The target is a gamma-glutamylcyclotransferase family protein from Bradyrhizobium, possibly one domain of it, and the binder is a nanobody (VHH).

Target sequence: MPHVFVFGTLKRGRPLHKCGLDGALLLGEYRTVERFPLVIAGPWFAPMMFNEPSCGHWITGEVYRIDAYRLQKLDRLESLGKPGNFRVAIDVVPVSLGQTVRAFAYMKSRDLAEAAYHSDLLERYEDDRFVAPWRR

Starting nanobody: EVKLVESGGGLVQPGGSLRLSCAASGSLADMFLVGWYRQTPGKQRDLVADITDGGSTDYGDSVKGRFTISRDNTKNTVYLQMNSLKPEDTAVYYCYGIPDPDSAYWGQGTQVTVSS

Here is the predicted structure of the unmutated complex.
């Protein structure tokens, strides 16, 4: 059963959670073992994590245990297969006590930021400006 | 590629009911989210209701308890049951669907008018 680490619009209470993770088993709040750059970027104020380990911060997010069907659904929702969108396996640890988990995370290339950066480097996604597809 | 067609709008008295339908030309089961927005002239579109492919629903605050969204994937149709209608529900109602993260498809809209 794969695990997914979500740090952006897929988190509970965020716009895409219901589309991707409704009914999935939440394991709790986790933090990345490696540092990564997380920013708000692009024309729709999307949270974007770049696959540049050792830059930025340890990122706080959520881990879910999912099946292969839901992983394929998340891949579609995160535009895997389109240029600049990647699924990367990373190590994450619970914010509480617990074991390191290997989880998939969805990262983007800097090209998708379109030179439109709307934040400094973040530790946690708390921005509320994301423009969902149905509001564009 | 995907075509959405609304029906069921019309004139109704306050306290009345209407049922809107939205027929999809593509597979409704492949959409992450389908639902309804409404628009009054000069205002932004407001969420009325939407439903995920897993069956989870959201409602705008002003319609909770009065409106019910449902879908029938075998008929490729989304329904909006509107009960206890009020004059402030008067708007053009648009069906929408999200088949992928980069696109929203919209119907042409159906007028609902609540007036005595």
């Amino acid at each position: 059963m794969p695990h997914v680490f979500v740090f952006g619009t897929l988190k509970r209470g965020r716009p895409l959670h219901k589309c991707g993770l409704d009914g999935a088993l939440l394991l709790g709040e986790y933090r990345t073992v490696e540092r990564f750059p997380l920013v708000i970027a692009g024309p729709w104020f999307a949270p974007m994590m770049f696959n540049e380990p050792s830059c930025g911060h340890w990122i706080t997010g959520e881990v879910y245990r999912i099946d292969a069907y839901r992983l394929q659904k998340l891949d579609r929702l995160e535009s895997l297969g389109k240029p600049g969108n990647f699924r990367v396996a990373i190590d994450v640890v619970p914010v509480s006590l617990g074991q390191t988990v290997r989880a998939f995370a969805y990262m983007k290339s800097r090209d998708l930021a379109e030179a439109a950066y709307h934040s400094d480097l973040l530790e946690r996604y708390e921005d509320d400006r994301f423009v969902a597809p149905w509001r564009r | 590629e995907v075509k959405l067609v609304e029906s069921g709008g019309g004139l109704v008295q306050p306290g009345g009911s209407l049922r809107l339908s939205c027929a999809a030309s593509g597979s409704l089961a492949d959409m992450f989210l389908v639902g309804w927005y409404r628009q009054t002239p000069g205002k932004q579109r407001d969420l009325v209701a939407d439903i995920t492919d897993g069956g989870s629903t959201d409602y705008g605050d002003s319609v909770k308890g009065r409106f019910t969204i449902s879908r029938d994937n075998t008929k490729n149709t989304v329904y909006l049951q509107m009960n206890s209608l009020k004059p402030e529900d008067t708007a053009v109602y648009y069906c929408y669907g999200i088949p992928d993260p980069d696109s929203a498809y919209w119907g042409q809209g159906t007028q609902v008018t609540v007036s005595s």

Residues are numbered sequentially along each chain, not by an antibody scheme. The site on the target includes the helical residues K18, C19, K73, R76, L77, W134 and R135 and the loop residues D22, S79 and K82, so it mixes nonpolar surface with mostly positive charge. All structures and effects here come from computational prediction, and none has been measured.

Trial 1. What happens when the nanobody receives D30→Q in CDR1 and I98→K in CDR3?

Result: The pair is expected to reduce affinity greatly, and the starting design stays. Originally, the backbone of D30 hydrogen-bonds to target R76, and I98 rests against target W134. The variant cannot be placed reliably on the target. Lysine brings charge to a nonpolar contact, and together the mutations make the binder more positive beside a positive site, but their effects cannot be separated.

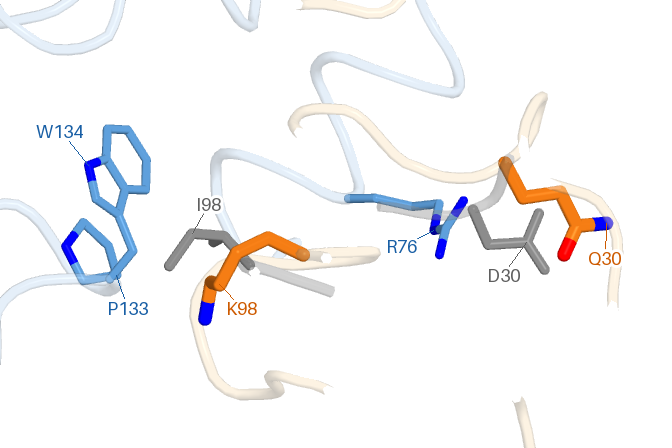
D30→Q and I98→K with target R76, P133 and W134, showing old side chains in gray, new ones in orange and target residues in blue. Dashes in these pictures mark polar contacts in a single prediction; a bond that most other predictions lack is treated as absent in the text.

Trial 2. How does the design fare with F32→W and L33→W, neighbors in CDR1?

Result: It comes out far behind in the prediction. In the starting design, F32 nestles among target C19, K73, R76 and L77, while L33 lies against target K18, C19 and W134. With the tryptophans, no dependable binding arrangement emerges. Both positions remain hydrophobic, so excess bulk at one or both is a plausible cause.

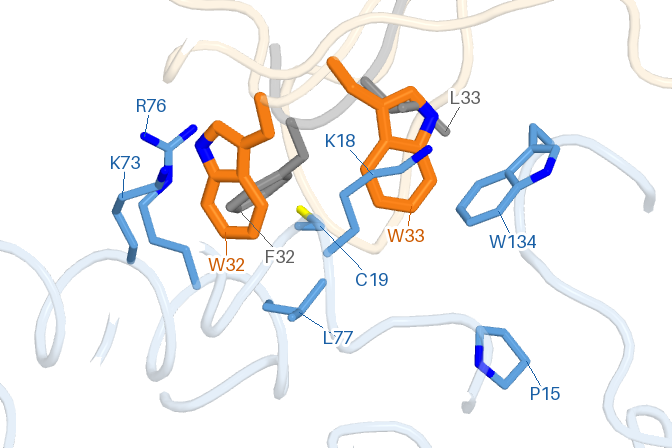
F32→W and L33→W near target P15, K18, C19, K73, R76, L77 and W134.

Trial 3. What does F32→D do on its own?

Result: This is a large predicted loss. The phenylalanine's packing gives way to a complex whose arrangement is uncertain. Aspartate might seem a match for target K73 and R76, but those side chains have long nonpolar stems, and target C19 and L77 are nonpolar too. The patch probably needs to be covered more than it needs an opposite charge.

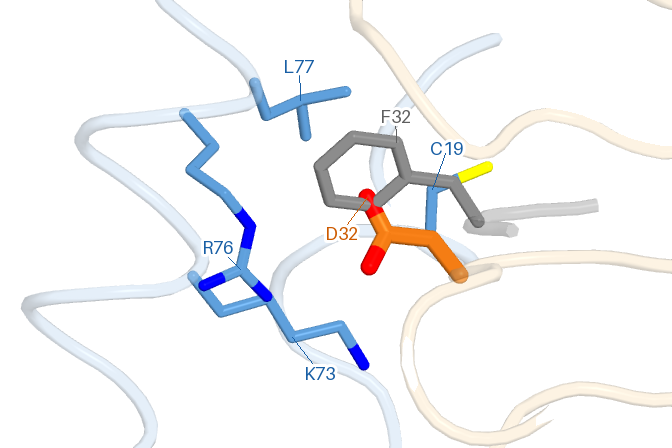
F32→D beside target C19, K73, R76 and L77.

Trial 4. What follows from F32→Q together with A104→T in CDR3?

Result: The combination is expected to reduce affinity sharply. Binder A104 only grazes target P133 and W134 beforehand, whereas F32 is well surrounded, and the variant again has no trustworthy position on the target. Losing the aromatic ring is the likelier cause, given trial 3, though the threonine may contribute.

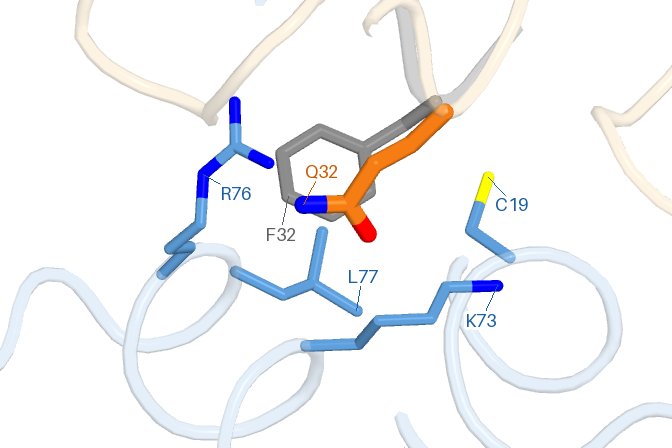
F32→Q with target C19, K73, R76 and L77.

Trial 5. Where does the design stand with F32→S and, in CDR3, Y96→L?

Result: It falls far behind in the prediction. Serine keeps only target C19 from the phenylalanine's partners, while leucine still meets target W134, as the tyrosine does. Binder D30 loses its backbone hydrogen bond to target R76. Binder T52 gains a hydrogen bond to target D22, and binder D53 packs against target K73, but these apparently cannot make up for an uncovered patch, a smaller side chain at 96, or both.

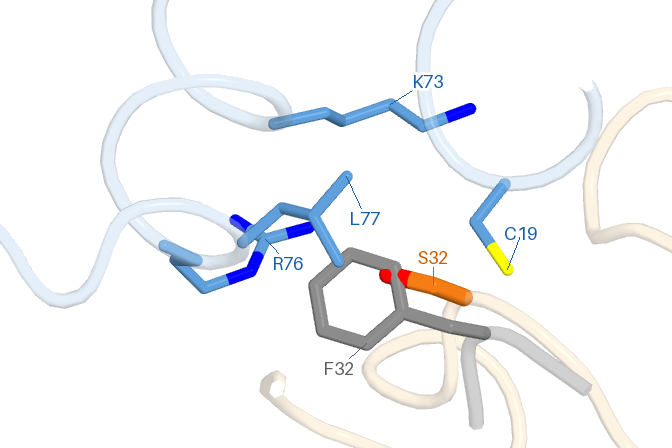
F32→S next to target C19, K73, R76 and L77.

Trial 6. What is the effect of S56→K in CDR2?

Result: Predicted affinity is essentially unchanged, so serine stays. Binder S56 hydrogen-bonds to target D22. The lysine instead lies against target K18 and D22, without forming the salt bridge its charge might suggest. The new packing may roughly offset the lost hydrogen bond.

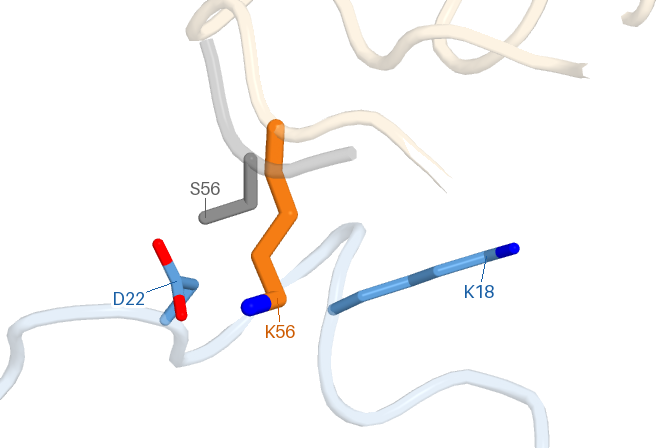
S56→K alongside target K18 and D22.

Trial 7. How does P101→N in CDR3 compare?

Result: It is expected to enhance affinity, and the variant becomes the best design so far. Proline simply packs against target L77 and S79. Asparagine forms a backbone-to-backbone hydrogen bond with target L77, packs against L77 and E78, and hydrogen-bonds to E78 and S79. Unlike proline, it has a backbone NH to donate, and its side-chain amide suits this polar helix end.

The neighbors also engage: binder D100 packs against target L77, binder D102 gains a salt bridge to target R136, and binder S103 hydrogen-bonds to target K82. The mutation seems to help seat the whole loop.

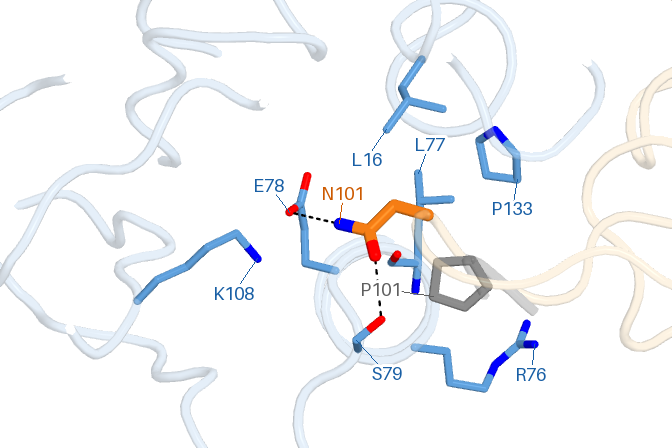
P101→N among target L16, R76, L77, E78, S79, K108 and P133.

Trial 8. Starting from the N101 design, what do L33→V and N101→G do?

Result: They give a predicted loss, and neither is kept. Valine only brushes target K18 and C19 and no longer reaches target W134. Glycine retains the backbone hydrogen bond with target L77 but gives up the asparagine's other contacts.

New hydrogen bonds join the backbone of binder P99 to target R76, and binder D102 to target S79. However, binder I98 and D100 stop packing against target P133 and L77 respectively, and D102 loses its salt bridge to target K82. Either shortened side chain could account for the outcome.

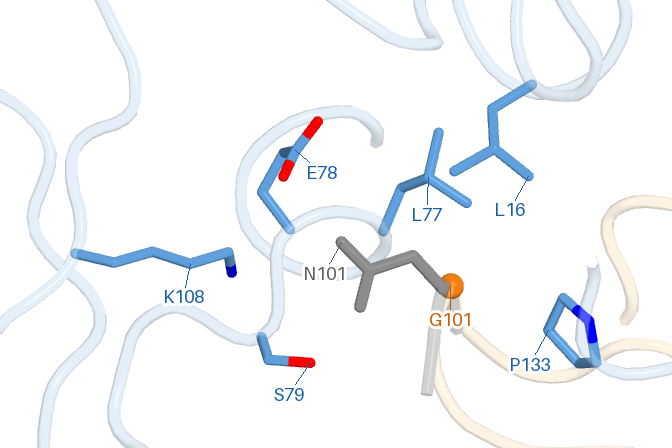
N101→G with target L16, L77, E78, S79, K108 and P133.

Trial 9. What comes of Y96→W and S103→M, both in CDR3?

Result: The pair comes out ahead in the prediction, and both join N101 in the best design so far. Tryptophan packs against target W134, as tyrosine does before it. Methionine gives up the serine's hydrogen bond to target K82 and only skims target K82 and P133, while binder D102 loses its salt bridge to target R136.

The contacts alone do not explain the gain. A broader ring against target W134 could help, but neither mutation is tested separately.

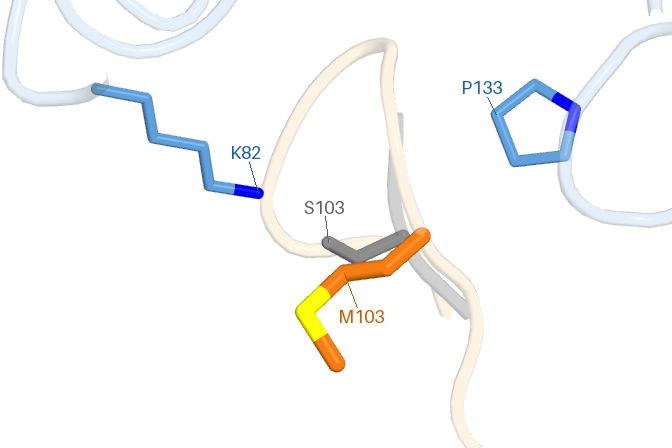
S103→M near target K82 and P133.

Trial 10. How does this updated design respond to F32→V and I98→M?

Result: There is a large predicted loss. Valine makes only glancing contact with target C19 and L77, leaving the phenylalanine's other partners behind. Methionine keeps the isoleucine's contact with target W134 and adds target P133. Binder D30 gains a salt bridge to target R76, while framework R45 loses its hydrogen bond to the backbone of target R136. The thinner packing at 32 suggests that hydrophobicity without enough size is insufficient, although the methionine may share responsibility.

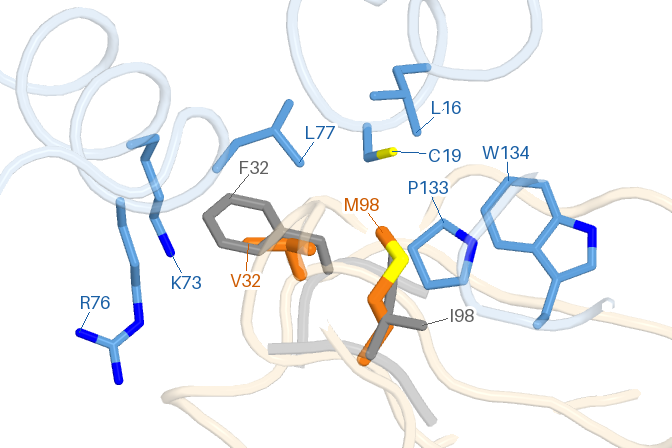
I98→M and F32→V with target L16, C19, K73, R76, L77, P133 and W134.

Trial 11. What does D100→S in CDR3 change?

Result: The prediction is about level, and aspartate is retained. Binder D100 packs against target L77 and forms a salt bridge with target K82, whereas serine has only faint contact with these and nearby residues. Binder D102 trades a backbone hydrogen bond to target R136 for a hydrogen bond to target S79. The lost salt bridge may matter little because D102 can also pair with K82.

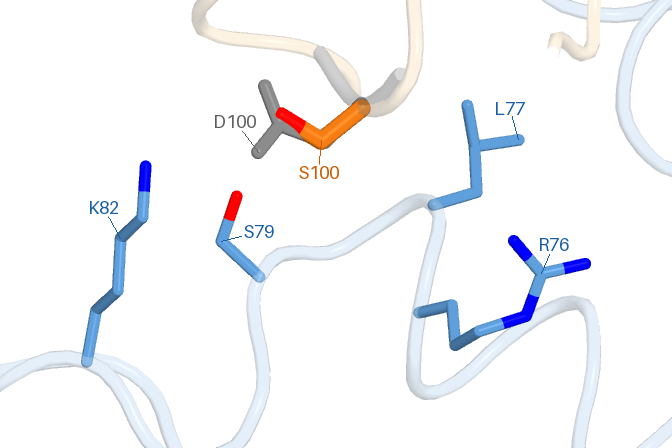
D100→S beside target R76, L77, S79 and K82.

Trial 12. What happens with S56→N in CDR2?

Result: It is expected to reduce affinity substantially. Serine hydrogen-bonds to target D22, but the asparagine variant yields no reliable complex. The contacts offer no clear reason. Asparagine can also hydrogen-bond, and the longer lysine is tolerated on the starting design in trial 6, so neither size nor loss of that bond is a sufficient explanation.

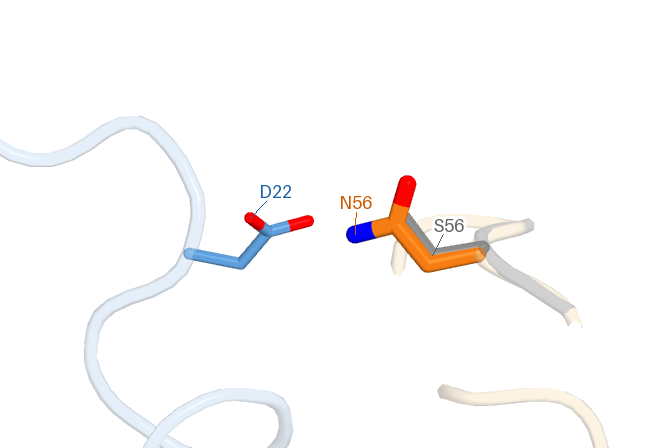
S56→N near target D22, with the variant laid onto the earlier design's pose.

Trial 13. What is the outcome of D30→T in CDR1?

Result: Predicted affinity stays much the same, and the mutation is not carried forward. Threonine makes the same backbone hydrogen bond to target R76 as aspartate, a bond that needs no particular side chain. The negative charge thus appears dispensable, which hints that I98→K is the more disruptive mutation in trial 1, though glutamine at 30 is never tested alone.

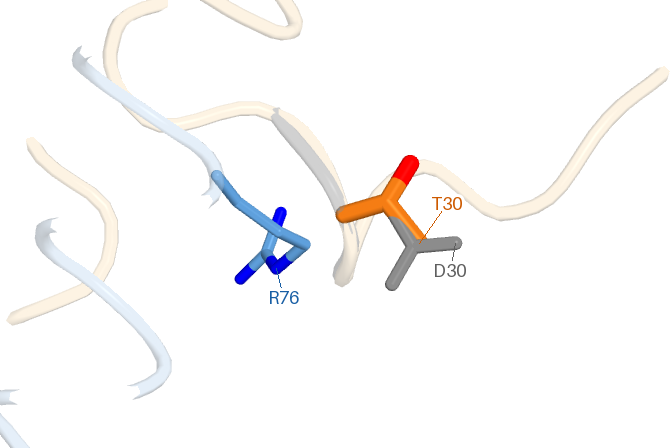
D30→T next to target R76.

Trial 14. How do L33→S in CDR1 and P99→W in CDR3 fare together?

Result: They come out behind in the prediction. Serine reduces the leucine's packing to a light touch on target C19. Tryptophan packs against target R76, which proline hardly reaches, and adds a backbone hydrogen bond to it.

Binder F32 meanwhile loses target R76 and picks up target G20. Hydrogen bonds form from the backbone of binder M31 to target K73 and from binder T52 to target D22, but binder R45 loses its bond to target R136, and binder D58 its salt bridge to target K18. The new contacts appear to come at the expense of established ones, with neither mutation isolated as the cause.

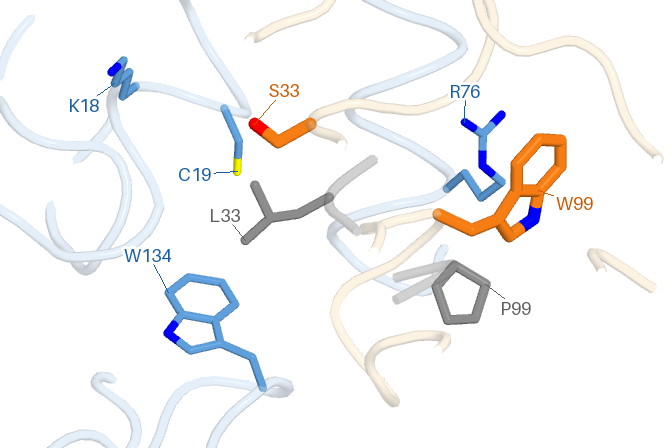
L33→S and P99→W among target K18, C19, R76 and W134.

Trial 15. What do L33→A and, in CDR2, D53→Y bring?

Result: They bring a large predicted loss. Alanine keeps no consistent contact with the target, and tyrosine replaces the aspartate's salt bridge to target K73 with packing against it. Binder T52 gains contact with target C19, but binder D58 again loses its salt bridge to target K18. That also happens with serine at 33, so leucine may help hold K18 in place. Lost packing and lost charge pairing could both contribute.

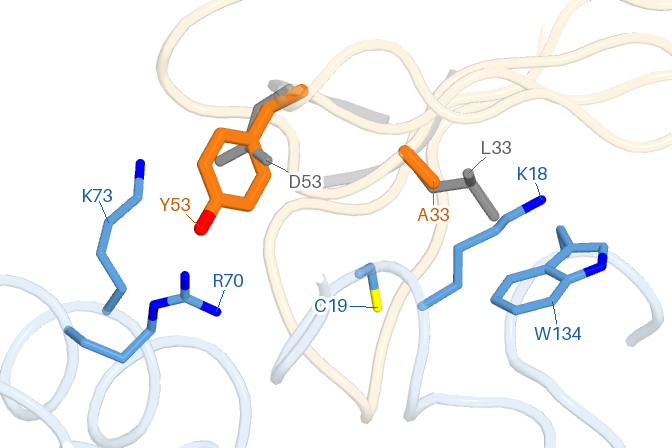
D53→Y and L33→A with target K18, C19, R70, K73 and W134.

The overall best design comes from trial 9 and carries Y96→W, P101→N and S103→M. It is far ahead of the start in the prediction, and its interface is modelled with confidence.

Final nanobody: EVKLVESGGGLVQPGGSLRLSCAASGSLADMFLVGWYRQTPGKQRDLVADITDGGSTDYGDSVKGRFTISRDNTKNTVYLQMNSLKPEDTAVYYCWGIPDNDMAYWGQGTQVTVSS

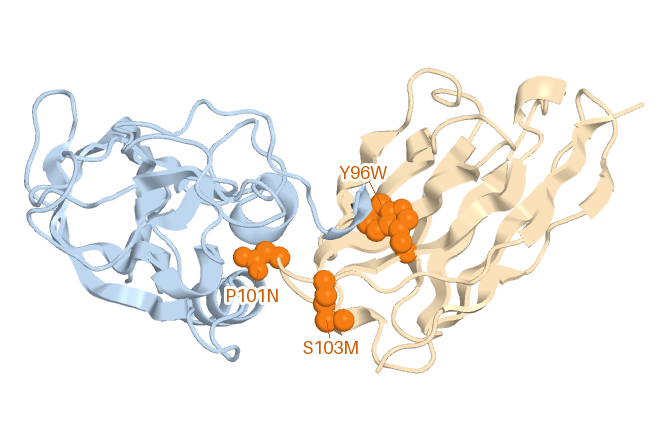
The whole final complex, with the target in pale blue, the binder in pale orange and the side chains that differ from the start as orange spheres.

For this target, the predictions favor phenylalanine at binder position 32, covering target C19, K73, R76 and L77, with leucine beside it at 33. Every variant that alters either one falls behind, although only F32→D is tested alone. Target W134 is surrounded by hydrophobic side chains from binder L33, Y37, W96, I98 and W106. At binder 101, the predictions favor asparagine, which hydrogen-bonds along target L77 to S79. W96 and M103 are supported only as a pair.

The modelled interface also matches target lysines with binder aspartates: D50 and D58 with K18, D53 with K73, and D100 and D102 with K82. Not every charge is needed, since the binder tolerates serine at 100 and threonine at 30. The changes to avoid, on these predictions, are smaller, polar or bulkier side chains at 32 and 33, asparagine at 56 and, less certainly, lysine at 98 or tyrosine at 53.